# Editing a minibinder against the Staphylococcus aureus anti-sigma-B factor antagonist

Target sequence: MNLNIETTTQDKFYEVKVGGELDVYTVPELEEVLTPMRQDGTRDIYVNLENVSYMDSTGLGLFVGTLKALNQNDKELYILGVSDRIGRLFEITGLKDLMHVNEGTEVE

Starting binder, 66 residues: SAEELVKFLKDALEQAKKSGIYSEIILTILENVVKKAEELAENDEMDEEVQKKLRAFFKIIIESFQ

The site on the anti-sigma-B factor antagonist is mostly helical. Target L60, V64 and L67 form a hydrophobic surface with L89, I92, L95 and L98, bordered by polar S57, K68, N71 and E91. The binder covers it mainly with its second and third helices.

All structures and outcomes here come from computation, and none has been measured. Each mutant is built on and compared with the parent, the best design up to that point.

## I26Q and K36M

Against the starting design, I26Q with K36M is predicted to be far worse. In the parent, both residues sit on helix 2: I26 rests against target K68, while K36 forms a salt bridge with target E91 and touches I92 and G94. The mutant cannot be placed reliably on the target. Methionine cannot keep the salt bridge, which is a plausible cost, but the two edits cannot be separated. Neither is kept.

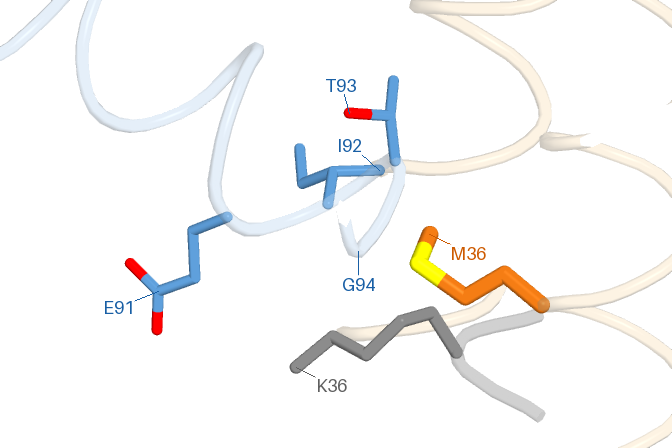
K36M, with the old side chain in gray, the new one in orange, and target E91, I92, T93 and G94 in blue. The close-ups each come from a single predicted structure, whose polar contacts are dashed; the text follows the consensus of the predictions, so the two can differ.

## F57H

The F57H mutant seems, in the model, to bind far less strongly than the parent. Binder F57 reaches from helix 3 to target L60, V64, T93 and L95. With histidine there, no convincing bound arrangement emerges. A smaller, polar ring probably covers this largely nonpolar patch poorly and is costly to remove from water. F57 stays.

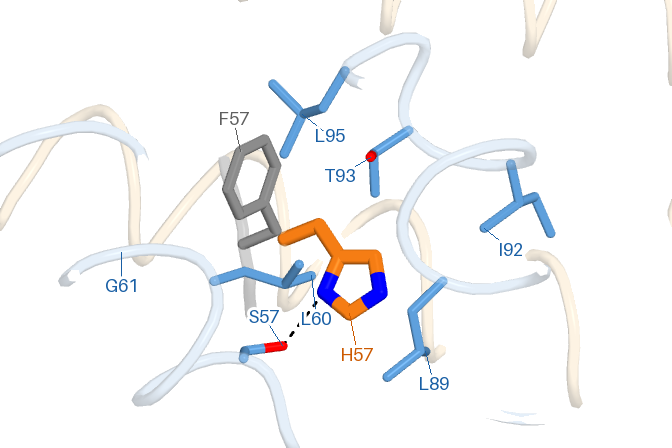
F57H among target residues including L60, I92, T93 and L95.

## L40M

Carrying L40M, the modelled complex appears about as stable as the parent. On helix 2, leucine and methionine both lie against target I92, so one hydrophobic side chain seems to stand in for the other. Elsewhere, binder V33 gains contact with target T93, and binder F57 gains a backbone hydrogen bond to target S57, without a net benefit. The parent is unchanged.

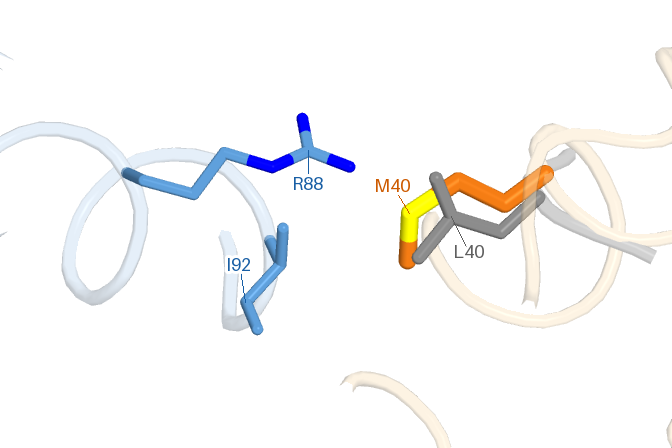
L40M beside target R88 and I92.

## V33A and L54I

V33A with L54I is predicted to strengthen binding. Binder position 33, on helix 2, only grazes target T93 as either valine or alanine. On helix 3, L54 brushes target I92 and T93, whereas I54 brushes only I92. Binder V50 now settles against target I92 too. Trimming one side chain and moving the branch of another may let the helices seat better, though neither edit can take the credit alone. Both pass into the new parent.

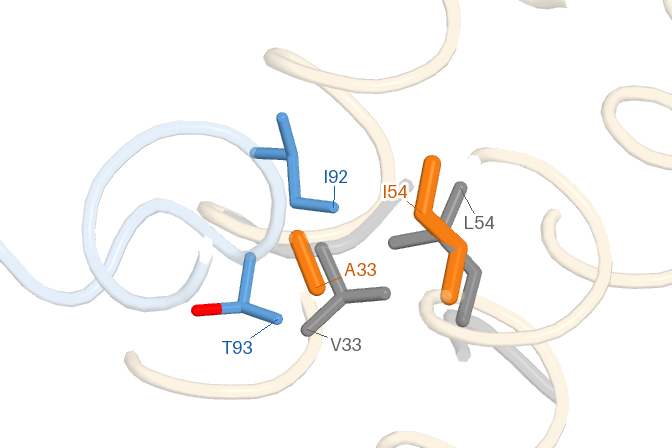
V33A and L54I near target I92 and T93.

## F57Y and I61L

Relative to the parent, F57Y with I61L is computed to be worse. Both helix 3 positions keep their partners: Y57 meets target L60, V64, T93 and L95, and L61 meets target V64. Binder I29 loses target V64, while binder N32 picks up target L98. The tyrosine hydroxyl may be unwelcome in these nonpolar surroundings, but this pair alone does not show which edit is responsible. Both are dropped.

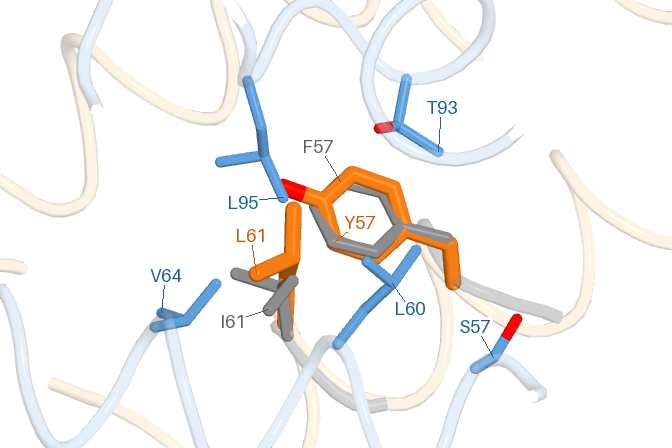
F57Y and I61L with target S57, L60, V64, T93 and L95.

## F65N

The prediction suggests that the F65N mutant binds about as strongly as the parent. F65, in the binder's terminal loop, lies over target G61, V64 and G65. Asparagine gives up those contacts and only skims target K68. Its neighbour, binder Q66, gains a hydrogen bond to the backbone of target G65 and contact with target K68, which may offset the missing ring. The parent keeps F65.

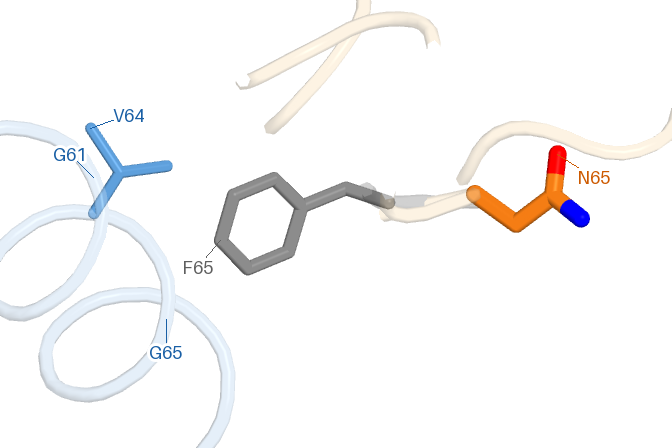
F65N next to target G61, V64 and G65.

## F57Y

With F57Y alone, the computed complex appears less stable than the parent. The ring still reaches target L60, V64, T93 and L95. Binder N32 again gains target L98, and binder F65 loses target G61. Adding the hydroxyl is therefore enough to hurt the prediction, probably because it crowds the patch or is buried without a good hydrogen-bond partner. The edit is not kept.

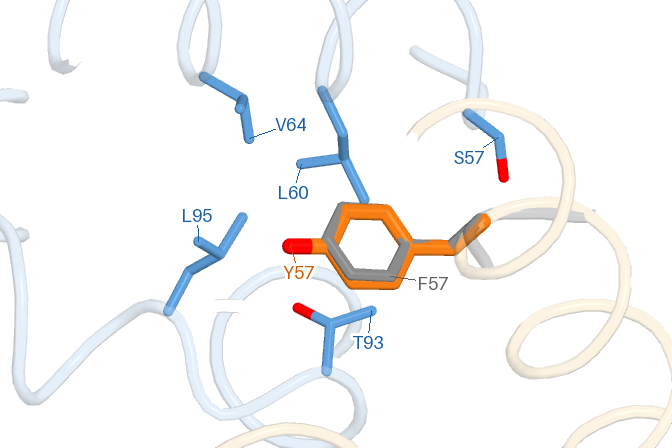
F57Y facing target S57, L60, V64, T93 and L95.

## I54L and S64Q

I54L with S64Q is predicted to leave binding about unchanged. Restoring leucine at binder position 54 restores a faint contact with target T93 alongside I92. Binder position 64, also on helix 3, has no lasting target contact with either side chain. Binder K53 comes near the like-charged target R85. The tolerated reversal hints that V33A mattered more in the earlier gain, although S64Q clouds the comparison. The parent retains I54 and S64.

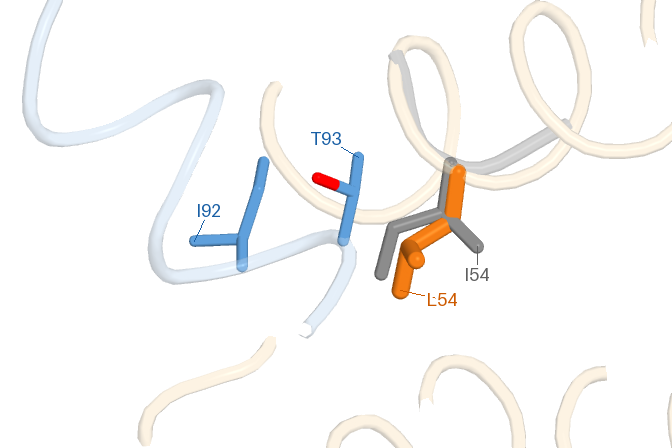
I54L beside target I92 and T93.

## I29Y

Set against the parent, I29Y is predicted to be far worse. I29, on helix 2, contacts target V64 and L98. Tyrosine keeps both and adds target L95, and new hydrogen bonds appear at binder N32 and F57. However, binder I25 loses target K68, binder T28 loses target L98, and binder F65 loses target G61. The large ring plausibly pushes its neighbours out of position, so its added contact need not mean a better fit. I29 stays.

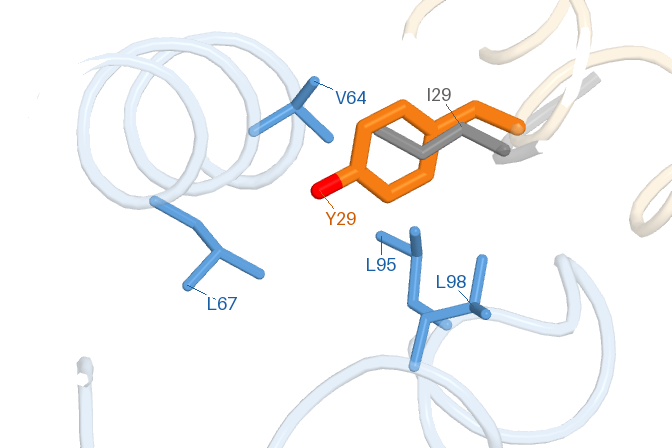
I29Y among target V64, L67, L95 and L98.

## I29Y and V50F

The mutant with I29Y and V50F is expected to bind far less strongly than the parent. Compact side chains, I29 against target V64 and L98 and V50 on helix 3 against target I92, both become bulky aromatics. The model finds no dependable binding geometry. Since I29Y is already very damaging alone, this says little about V50F. Both edits are discarded.

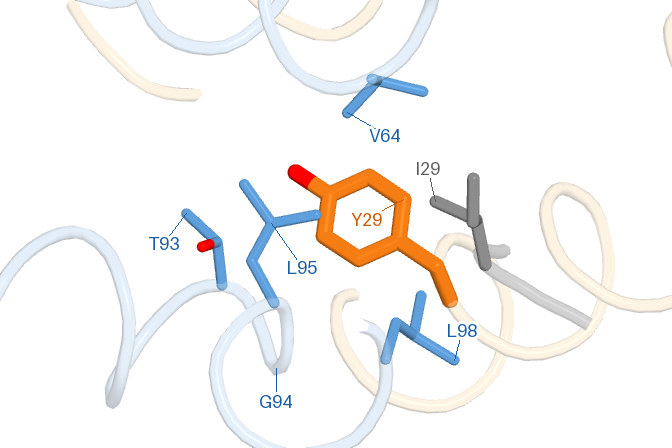
I29Y with target V64, T93, G94, L95 and L98.

## I26E and A56E

Carrying I26E and A56E, the predicted complex looks about as stable as the parent. Binder E26 keeps the contact with target K68 and adds a salt bridge to it. Position 56, on helix 3, hardly reaches target S57 before or after. Helix 2 contacts also shift: I29 trades target V64 for L67 and K68, while binder I25 and T28 lose target K68 and L98, respectively. Those losses may cancel the favorable charge pairing. Neither edit is carried forward.

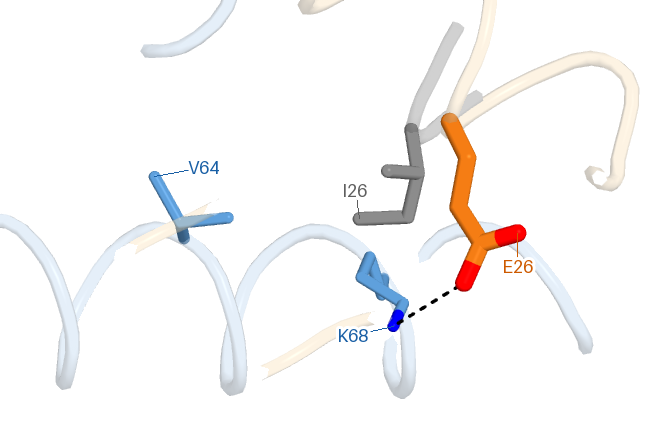
I26E near target V64 and K68.

## I29V

I29V is predicted to strengthen binding. Valine, one carbon smaller than isoleucine, keeps target V64 and L98 and also meets L95 in this model. Binder F57 gains a backbone hydrogen bond to target S57, and binder F65 exchanges target G61 for K68. Together with the tyrosine result, this suggests that space at binder position 29 is tight and that a small hydrophobic group lets the helix sit more comfortably. This mutant becomes the parent.

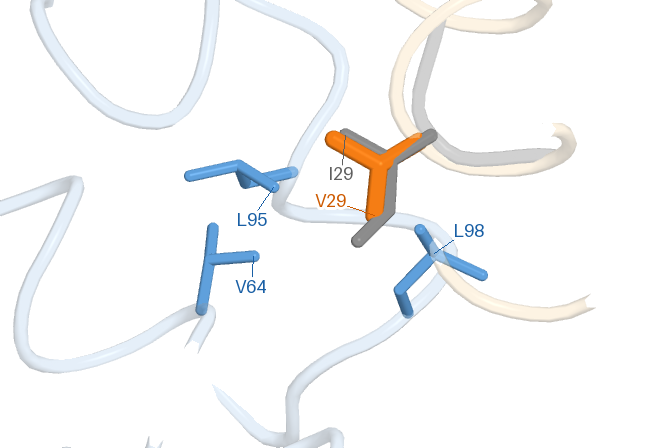
I29V against target V64, L95 and L98.

## L40M on the V29 parent

Compared with this parent, L40M is computed to be probably worse. Methionine again takes over leucine's contact with target I92, and the contacts do not explain the difference. The same edit was neutral in the starting design, so methionine shows no advantage in either background. L40 stays.

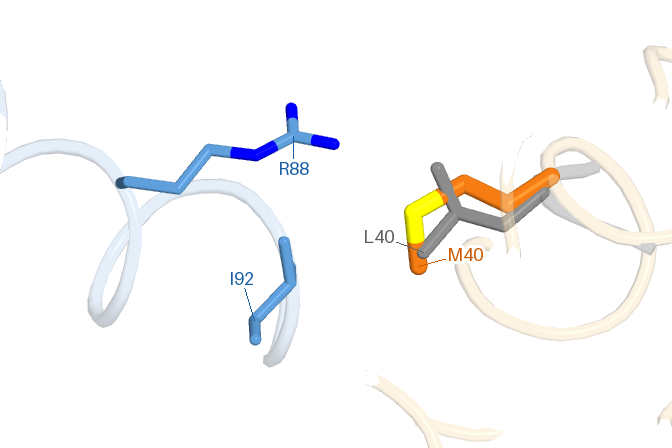
L40M alongside target R88 and I92.

## I60H

In the model, the I60H mutant seems to bind slightly more strongly than the parent. I60, on helix 3, touches target S57, while histidine reaches both S57 and T58. A polar ring may suit these hydroxyl-bearing target residues better than a hydrocarbon does. Binder K53 and F57 lose their backbone hydrogen bonds to target S57, which may limit the gain. H60 joins the parent.

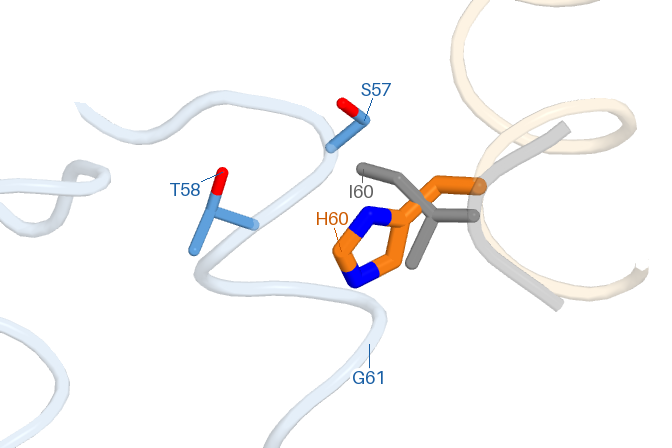
I60H beside target S57, T58 and G61.

## I61L

With I61L, the modelled complex appears about as stable as the parent. Either isomer on helix 3 presents a hydrophobic surface to target V64, although binder I54 loses its contact with target I92 in the mutant. This tolerance fits the view that tyrosine caused the earlier loss when F57Y and I61L came together. I61 is retained.

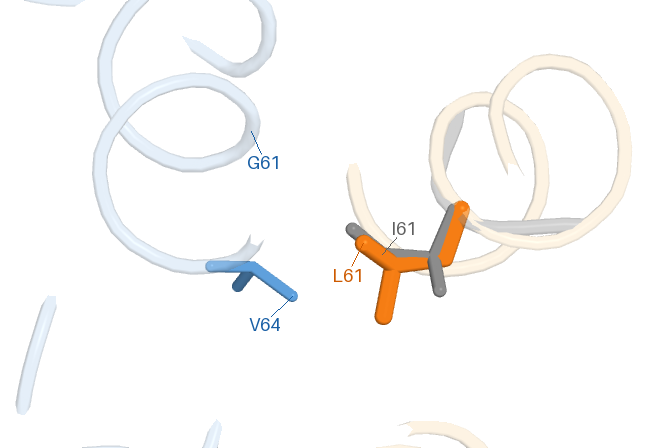
I61L near target G61 and V64.

## K36L and F57I

K36L with F57I is predicted to weaken binding greatly. Leucine removes the binder charge that pairs with target E91, and isoleucine removes the ring that spans target L60, V64, T93 and L95. No trustworthy complex is obtained, so new contacts cannot be read. Either loss could matter, and their shares are unknown. The parent stands.

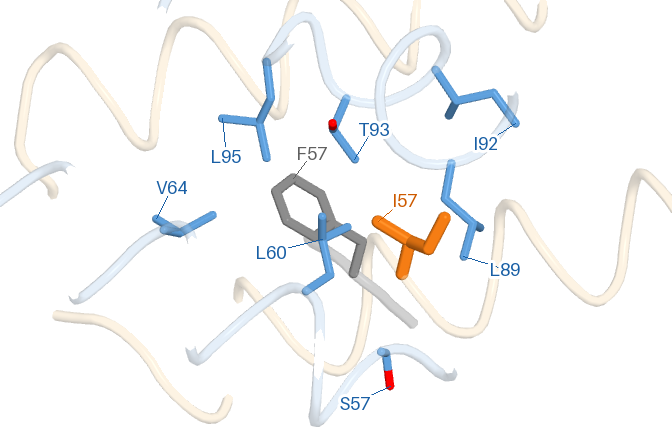
F57I among target residues including L60, V64, T93 and L95.

## T28I

T28I and the parent come out roughly equivalent in the prediction. On helix 2, threonine and isoleucine both lean on target L98. Binder F65 gains target G61 and binder Q66 gains a backbone hydrogen bond to target K68, but binder I25 loses target L67 and N71. The more hydrophobic side chain seems only to redistribute contacts, and it is not kept.

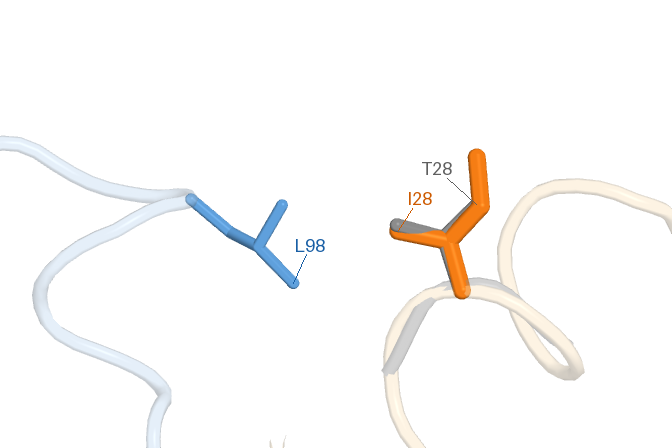
T28I next to target L98.

## The resulting design

The best design carries I29V, V33A, L54I and I60H. It is predicted to be far better than the start, and its interface is modelled with confidence.

Final sequence: SAEELVKFLKDALEQAKKSGIYSEIILTVLENAVKKAEELAENDEMDEEVQKKIRAFFKHIIESFQ

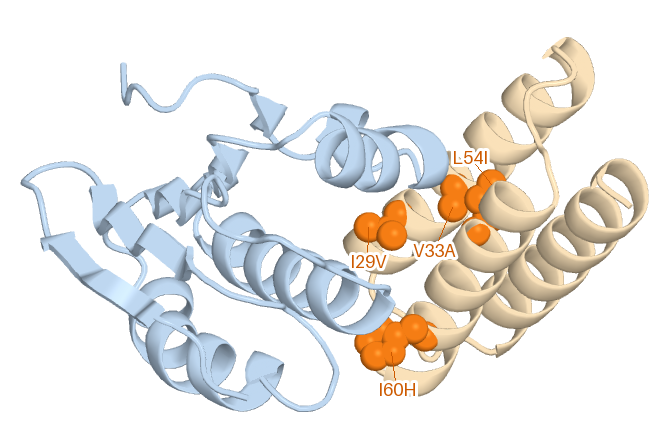
The whole final complex, with the target in pale blue, the binder in pale orange, and the side chains changed by I29V, V33A, L54I and I60H as orange spheres.

## What this target wants from a binder

The predictions favor a closely fitted hydrophobic centre, with phenylalanine at binder position 57 against target L60, V64, T93 and L95, and a small valine at binder position 29 against target V64 and L98. Around it, aliphatic binder residues L40, V50 and I54 gather on target I92, and either isoleucine or leucine at binder position 61 covers target V64. Binder A33 and I54 are favored as a pair.

At the rim, the predictions slightly favor histidine at binder position 60, beside target S57 and T58. Binder I25 and I26 cover the region around target K68. Binder K36 is worth keeping for its salt bridge to target E91, although it is never edited alone. Binder positions 28 and 65 each tolerate a change in polarity without a predicted gain.

The predictions argue most clearly against a polar ring at binder position 57 and a residue as bulky as tyrosine at 29. They favor keeping the centre nonpolar and sized to fit, with polar and charged groups at the edge.